# Side-chain swaps in a nanobody against a thioredoxin

The target is a thiol reductase thioredoxin from Arcobacteraceae.

Target sequence: MIEINKKEEILEILKTSKAVMLYFGATNCGVCQVLKPKIEDEISKKFSQIKQYYINSNQNLDIASFFNIFSSPTILVFFEGKEFKRYGRNISLDIFNSEIKRLYEMVF

Starting nanobody, numbered sequentially rather than by an antibody scheme: EVQLVESGGGLVQPGGSLRLSCAASGFTFGINSYGWFRQAPGQEREFVALIIVASGDTDYEDSAKGRFTISRDNAKNTVYLQMNSLKPEDTGVYFCAAHIINLEEFEAYVYWGQGTQVTVSS

Co-folded model of the target and the binder:
Amino acid sequence: MIEINKKEEILEILKTSKAVMLYFGATNCGVCQVLKPKIEDEISKKFSQIKQYYINSNQNLDIASFFNIFSSPTILVFFEGKEFKRYGRNISLDIFNSEIKRLYEMVF
Amino acid sequence: EVQLVESGGGLVQPGGSLRLSCAASGFTFGINSYGWFRQAPGQEREFVALIIVASGDTDYEDSAKGRFTISRDNAKNTVYLQMNSLKPEDTGVYFCAAHIINLEEFEAYVYWGQGTQVTVSS
């Protein structure tokens, strides 16, 4: 995942990209640290046309507020600039894969 | 003019139910998501529920799961919060919110309604 710290870069990516995942986490969040590589691996292996980015919510309160992030981790999935899915700390990787696969196949 | 108008609040006994409504009008851009938030006196406004317009997916804060249901009537631009098994700790002013992401202007907006009072008391 590429780390982003500027709201304007995120908005440009959303405007110009077919599929984007935003992973909101924090350094002192154990669930965030464990989940991040698992999600990164799933996207890289199965959904490689989804661009994946990491945002540290504690260091980017303006970005977190902009996207209505209320907890960590939070995963947002956008297709063609529109948010379609939002996942929290209790994510099931199997459900994540099946739901993303359905949306991915509609676009790609 | 952009407006969010909440209704359906009131006084109810513990264990009771209420259905809140939020009518949205005057929006010239597509709404990304709707949310419900609540605020008790002396407390910060807290997240209750949201619905994502593009997918219909929902999210809830932990204490609302299994008791509250957010839903949307696309034809009426109206969002609902069905609240069941109400508890005294659910008491507060409930606010509807609309979140807009405007990629052309590189802006996002959160629009708030005026709120509707929910009181759960015996």
């Amino acid at each position: 995942m590429i780390e982003i710290n500027k709201k304007e870069e995120i908005l440009e990516i959303l405007k110009t990209s077919k599929a984007v995942m935003l992973y909101f986490g924090a350094t002192n969040c154990g669930v965030c640290q464990v989940l991040k590589p698992k999600i990164e691996d799933e996207i890289s292996k199965k959904f490689s046309q989804i661009k994946q980015y990491y945002i540290n919510s504690n260091q980017n309160l303006d970005i977190a507020s902009f996207f209505n992030i209320f907890s960590s981790p939070t995963i947002l999935v956008f297709f063609e600039g529109k948010e379609f899915k939002r996942y929290g700390r209790n994510i099931s990787l199997d459900i994540f894969n099946s739901e993303i696969k359905r949306l991915y196949e509609m676009v790609f | 003019e952009v407006q969010l108008v909440e209704s359906g609040g009131g006084l109810v006994q513990p264990g009771g139910s209420l259905r809140l409504s939020c009518a949205a009008s005057g929006f010239t851009f597509g709404i990304n998501s709707y949310g419900w938030f609540r605020q008790a006196p002396g407390q910060e406004r807290e997240f209750v529920a949201l619905i994502i317009v593009a997918s219909g997916d929902t999210d809830y804060e932990d204490s609302a799961k299994g008791r509250f249901t957010i839903s949307r009537d696309n034809a009426k631009n109206t969002v609902y919060l069905q609240m069941n098994s109400l508890k005294p700790e659910d008491t507060g002013v409930y606010f509807c919110a609309a979140h807009i992401i405007n990629l052309e202007e590189f802006e996002a907006y959160v629009y708030w309604g005026q709120g509707t009072q929910v009181t759960v008391s015996s």

The structures and binding effects described here, however plausible, are computed rather than measured.

(1) F106N has a strongly positive predicted binding outlook. In the starting binder, Phe106 of CDR3 rests against Leu11 on a target helix. Asparagine keeps that contact and adds a hydrogen bond to target Lys15. Nearby, binder Leu103 leaves Leu11, while its backbone also bonds to Lys15. The gain plausibly comes from giving this lysine polar partners, a role that suits an amide better than a phenyl ring. This mutant becomes the running best.

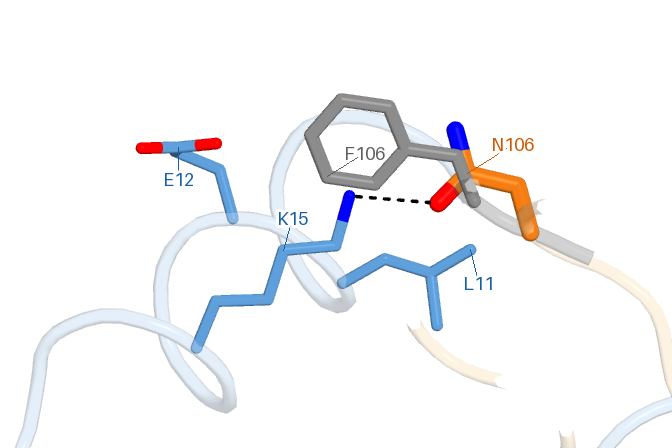
F106N, with the old side chain in gray, the new one in orange, and target Leu11, Glu12 and Lys15 in blue. The close-ups each come from a single predicted structure, whose polar contacts are dashed; a bond that most other predictions lack is treated as absent in the text.

(2) The binder bearing A108Y is predicted to stick to the target far worse than the running best. Ala108 in CDR3 lies against Phe66 of a target helix. With tyrosine there, the binder cannot be placed reliably on the target, so no new contacts explain the result. One possibility is that the ring's polar hydroxyl is poorly accommodated by this hydrophobic surface. The swap is dropped.

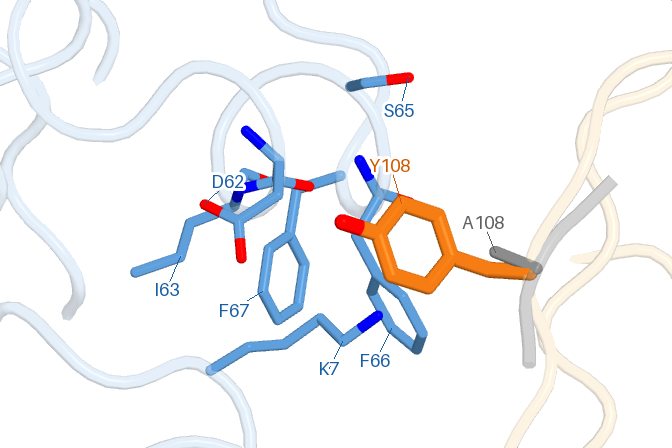
A108Y laid onto the earlier design's pose, near target Lys7, Ile63, Phe66 and Phe67.

(3) If L103D were made, binding would be expected to suffer badly. Leu103 in CDR3 nestles against target Leu14, Lys15 and Gly81, with its backbone hydrogen-bonded to Lys15. Aspartate holds no lasting contact. Elsewhere, the backbone of binder Asn106 bonds to target Lys7, and binder Ala54 leaves target Phe84. A short, charged side chain is costly to take out of water and probably cannot replace leucine's nonpolar packing. Leu103 stays.

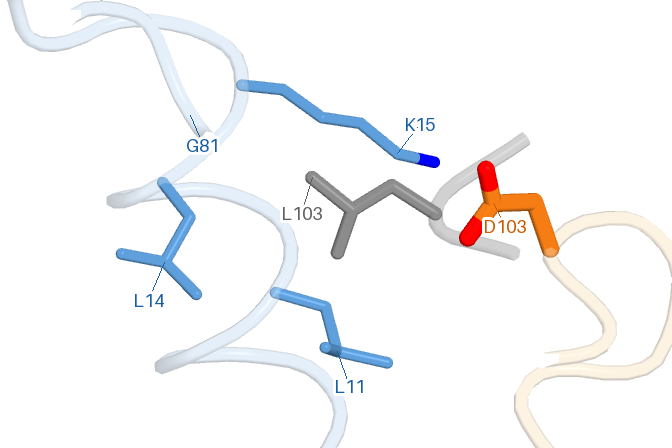
L103D beside target Leu11, Leu14, Lys15 and Gly81.

(4) The binder is changed by L103V, and what follows is a large predicted impairment. Valine keeps the position hydrophobic, yet the mutant has no dependable bound arrangement. Valine is shorter than leucine and branches closer to the backbone, so it may fail to reach target Leu14 and Lys15, or may alter the loop's shape. Hydrophobicity alone appears insufficient here, and leucine is retained.

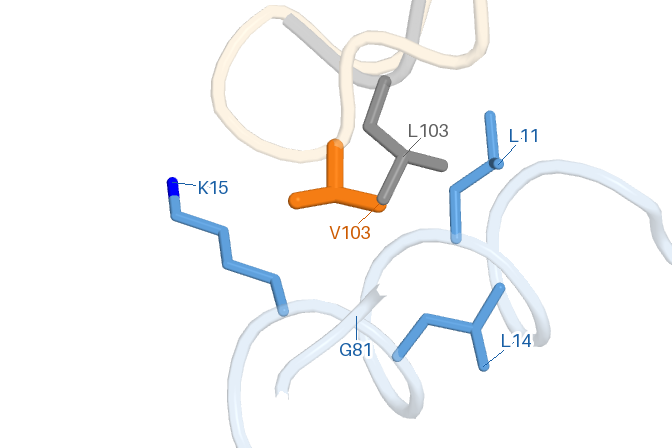
L103V with target Leu11, Leu14, Lys15 and Gly81.

(5) For D57G, the computed binding outlook is neutral. Asp57 in CDR2 lies along Lys85 of a target strand and forms a salt bridge with it. Glycine gives up both interactions with little effect. The charge pair may earn little more than it costs in lost hydration, as is common on protein surfaces. The running best is unchanged.

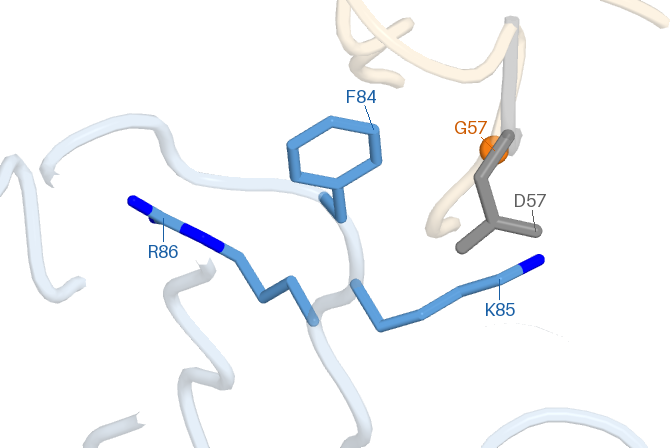
D57G next to target Phe84, Lys85 and Arg86.

(6) The binder bearing D57R is expected to hold the target less well than the running best. Arginine still touches target Lys85, and it also reaches Tyr87, hydrogen-bonds to the Arg86 backbone and forms a salt bridge with Glu99. However, the bridge to Lys85 is gone, and binder Ile52 loses its contact with that lysine. Placing a flexible, positive side chain beside Lys85 and Arg86 may cost more than the added contacts repay. Asp57 is kept.

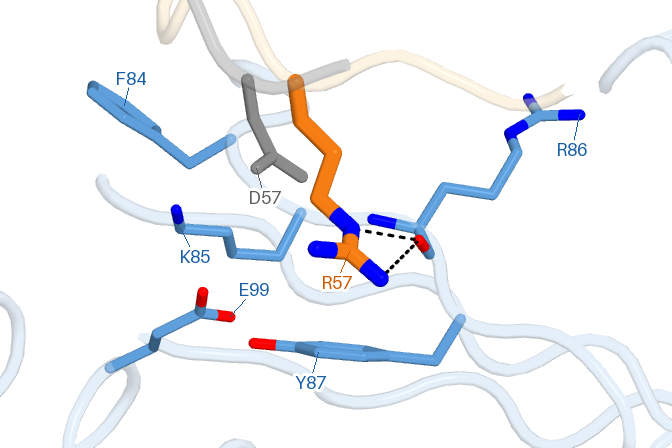
D57R among target Lys85, Arg86, Tyr87 and Glu99.

(7) If I101M were made, predicted binding would be about the same. Ile101 in CDR3 sits against the rings of target Phe66 and Phe67. Methionine preserves these contacts and extends to target Phe78. Meanwhile, binder Leu103 gains contact with Phe66, and binder Ala54 loses target Phe84. This aromatic patch seems to accept either hydrophobic side chain, with no net reward for extra reach. The swap is not carried forward.

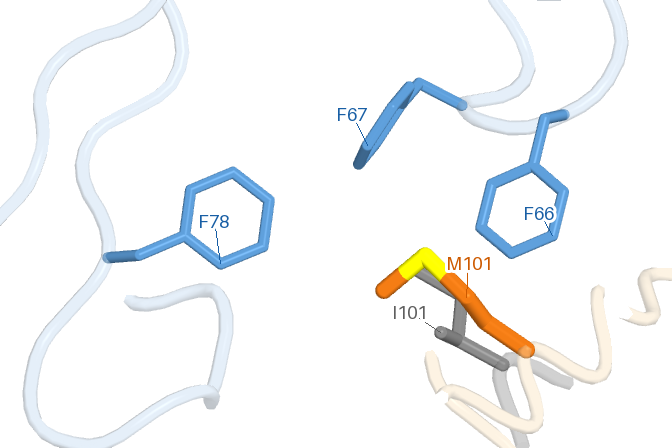
I101M with target Phe66, Phe67 and Phe78.

(8) The swap N32R brings a severe impairment of predicted binding. Asn32 in CDR1 hydrogen-bonds to Glu83 on a target strand. Arginine might seem a natural partner for glutamate, but the mutant yields no trustworthy model of the complex. Its long side chain may be unable to reproduce the geometry of the compact amide, whatever the attraction between charges. Asn32 remains.

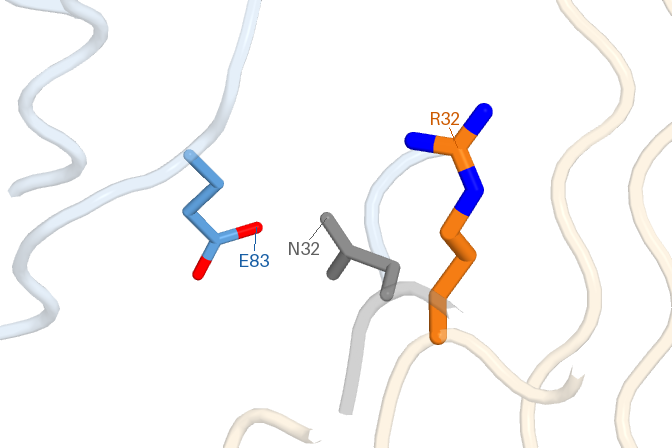
N32R beside target Glu83.

(9) F29D has a neutral predicted binding outlook. Phe29 in CDR1 makes no persistent contact with the target, and neither does aspartate. Even a drastic change from aromatic to charged apparently matters little when the side chain takes no part in the interface. The running best keeps Phe29.

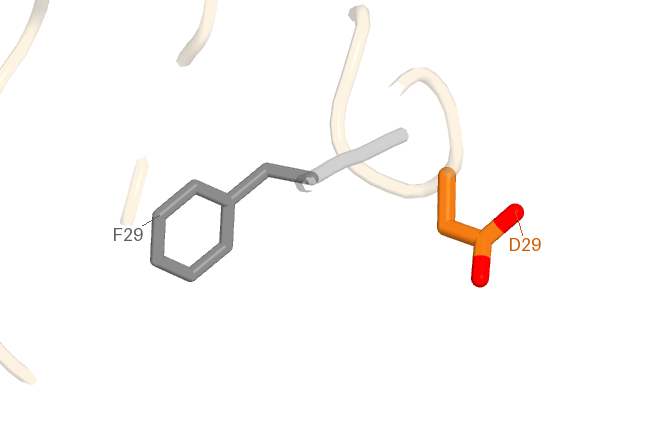
F29D, with no target residue close enough to be drawn.

(10) The binder bearing I52N is predicted to stick less well than the running best. Ile52 in CDR2 spreads over target Glu83, Phe84, Lys85 and Arg86. Asparagine trades this packing for a hydrogen bond to the Glu83 backbone, while binder Asn32 comes to rest against Glu83. Although the strand is rich in charges, its side chains have hydrocarbon stems, and covering them is probably worth more than the new bond. The swap is discarded.

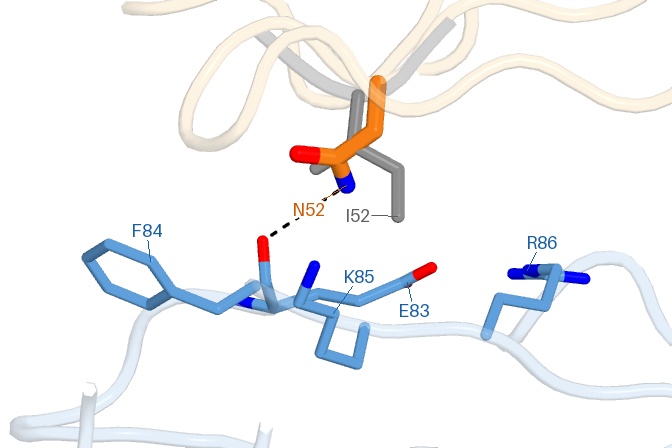
I52N alongside target Glu83, Phe84, Lys85 and Arg86.

(11) If D59H were made, binding would be expected to improve. Asp59 in CDR2 has no stable partner on the target, whereas histidine settles against target Arg86. Binder His99 also picks up a hydrogen bond to target Asn68. An imidazole ring offers a flat surface for arginine to lie against, which may be more useful than an opposite charge that never engages it. This mutant, carrying F106N+D59H, becomes the running best.

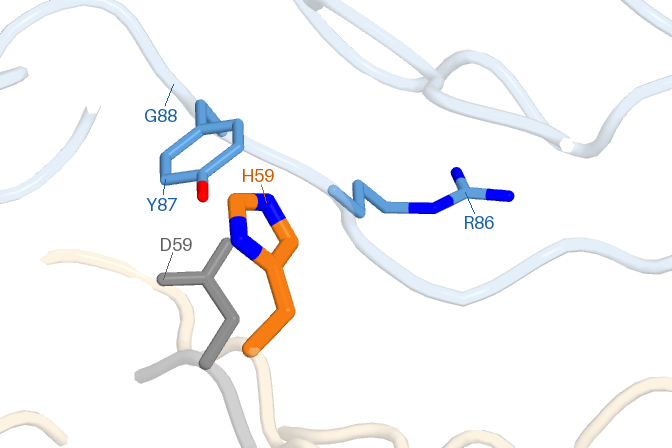
D59H near target Arg86, Tyr87 and Gly88.

(12) The binder is changed by A108W, and predicted binding is enhanced. Where alanine touches only target Phe66, tryptophan spans the helical residues Lys7, Ile10, Leu11, Ile63, Phe66 and Phe67. The binder shifts: its Glu107 forms a salt bridge with Lys7, and its His99 and Val110 meet Phe66. In exchange, binder Ile52 leaves target Lys85, His99 leaves Phe67, and the backbone of binder Leu103 loses its bond to target Lys15. The broad indole probably fills this largely hydrophobic surface well. Bulk alone is therefore unlikely to explain the tyrosine result, although that mutant also lacks D59H. The running best is now F106N+D59H+A108W.

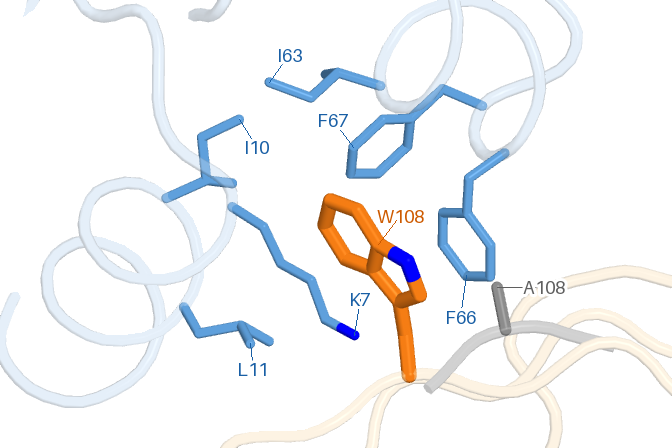
A108W among target Lys7, Ile10, Leu11, Ile63, Phe66 and Phe67.

(13) For V110M, the computed binding outlook is strongly negative. Both valine and methionine at this CDR3 position touch target Phe66, and the only contact lost is the packing of binder His99 against target Asn68. That scarcely explains so large a drop, though the longer side chain might disturb the neighboring part of CDR3. Val110 stays.

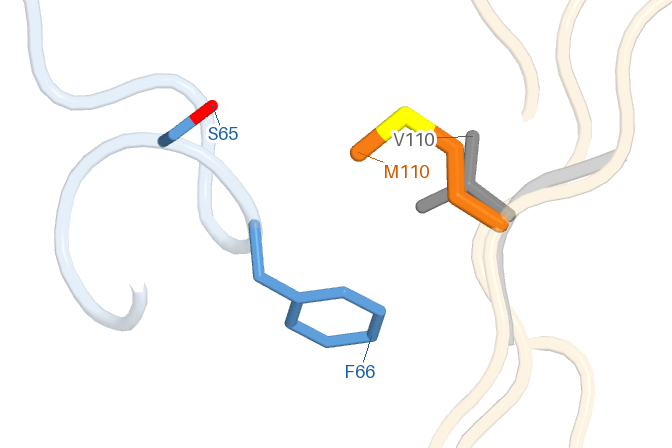
V110M beside target Ser65 and Phe66.

(14) The binder bearing N32L is expected to hold the target far less well than the running best. Leucine is close to asparagine in shape, but its side chain cannot hydrogen-bond to target Glu83, and no convincing bound structure emerges. Taken with the arginine mutant, this suggests that the position needs both polarity and a compact shape. The swap is not adopted.

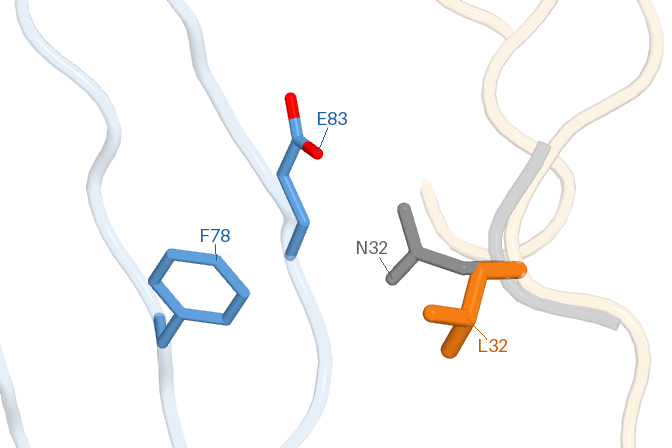
N32L laid onto the earlier design's pose, with target Phe78 and Glu83.

(15) If H99L were made, predicted binding would be heavily compromised. His99 in CDR3 presses against target Phe66 and the loop residue Asn68, hydrogen-bonding to Asn68 and to the Phe66 backbone. Leucine only grazes Asn68. The binder also moves, and its Leu50 loses contact with target Arg86. Histidine's combination of a flat ring and directional hydrogen bonds probably helps to position the whole binder. His99 is retained.

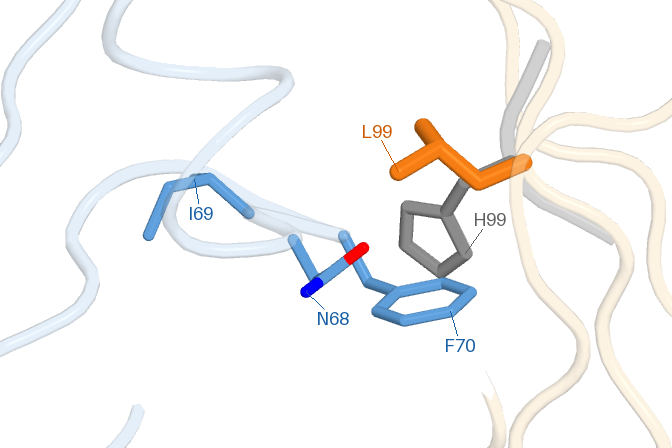
H99L, with the old binder laid onto the new pose, near target Asn68, Ile69 and Phe70.

(16) The swap N32F leads to a large loss of predicted binding. Phenylalanine removes the amide that bonds to target Glu83 and adds a bulky ring, and the binder's placement again becomes uncertain. Charged, aliphatic and aromatic replacements all fare badly here, which points to a specific need for a small hydrogen-bonding side chain. The running best keeps Asn32.

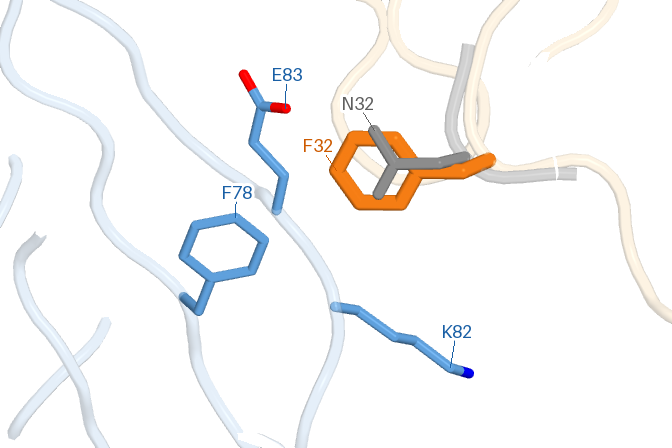
N32F laid onto the earlier design's pose, near target Phe78, Lys82 and Glu83.

(17) I52L has a positive predicted binding outlook. In the running best, Ile52 touches only target Glu83, whereas leucine reaches Lys85 as well. Its CDR2 neighbors adjust: Ala54 gains contact with target Lys82, and Leu50 moves from target Arg86 to Asn68. Moving the branch point outward seems to improve the fit to the strand while preserving the nonpolar character that asparagine lacks. The swap is kept.

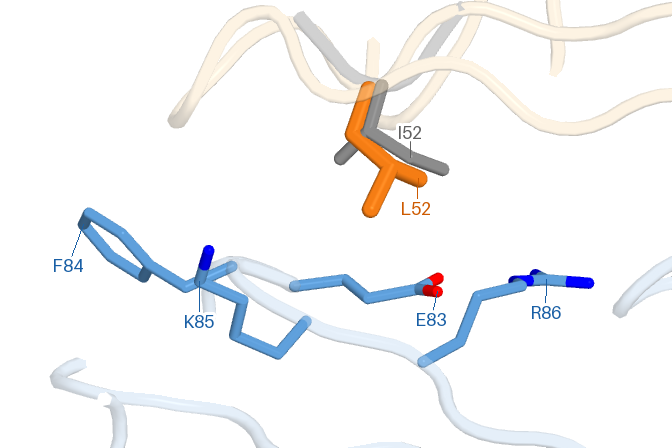
I52L alongside target Glu83, Phe84, Lys85 and Arg86.

The best design of the series carries I52L+D59H+F106N+A108W. It is predicted to bind far better than the starting nanobody, and its interface is modelled with confidence.

Final sequence: EVQLVESGGGLVQPGGSLRLSCAASGFTFGINSYGWFRQAPGQEREFVALILVASGDTHYEDSAKGRFTISRDNAKNTVYLQMNSLKPEDTGVYFCAAHIINLEENEWYVYWGQGTQVTVSS

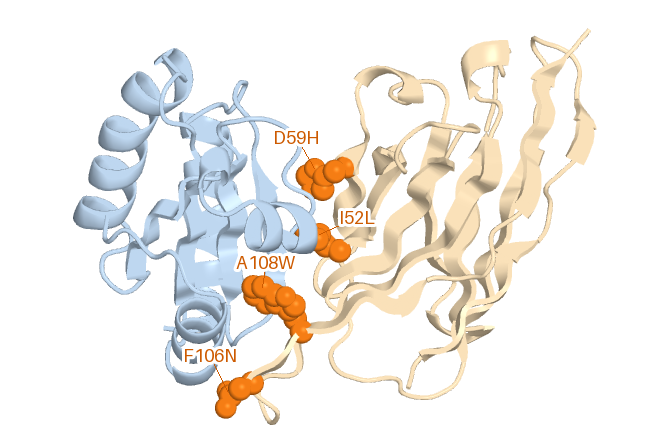
The final complex, with the target in pale blue, the binder in pale orange and the side chains that differ from the start as orange spheres.

Against the target's helices, the predictions favor a CDR3 with well-fitted hydrophobic side chains. Tryptophan at 108 covers the surface around target Leu11, Ile63, Phe66 and Phe67, and leucine at 103 reaches Leu11, Leu14 and Lys15. Valine at 110 and either isoleucine or methionine at 101 also meet Phe66. Asparagine is favored over phenylalanine at 106 in the starting binder, although it has no steady contact in the final model.

Along the target strand from Lys82 to Arg86, the predictions favor leucine at binder position 52 and histidine at 59. They also favor keeping the binder's polar anchors: Asn32 for target Glu83, and His99 for the Phe66 backbone and Asn68. The salt bridge from binder Asp57 appears dispensable, and position 29 tolerates aspartate.

The changes predicted to weaken binding are long or nonpolar side chains at 32, leucine at 99, shorter side chains at 103, asparagine at 52, arginine at 57, tyrosine at 108 and methionine at 110. On this target, the particular shape of a side chain appears to matter as much as its chemical class.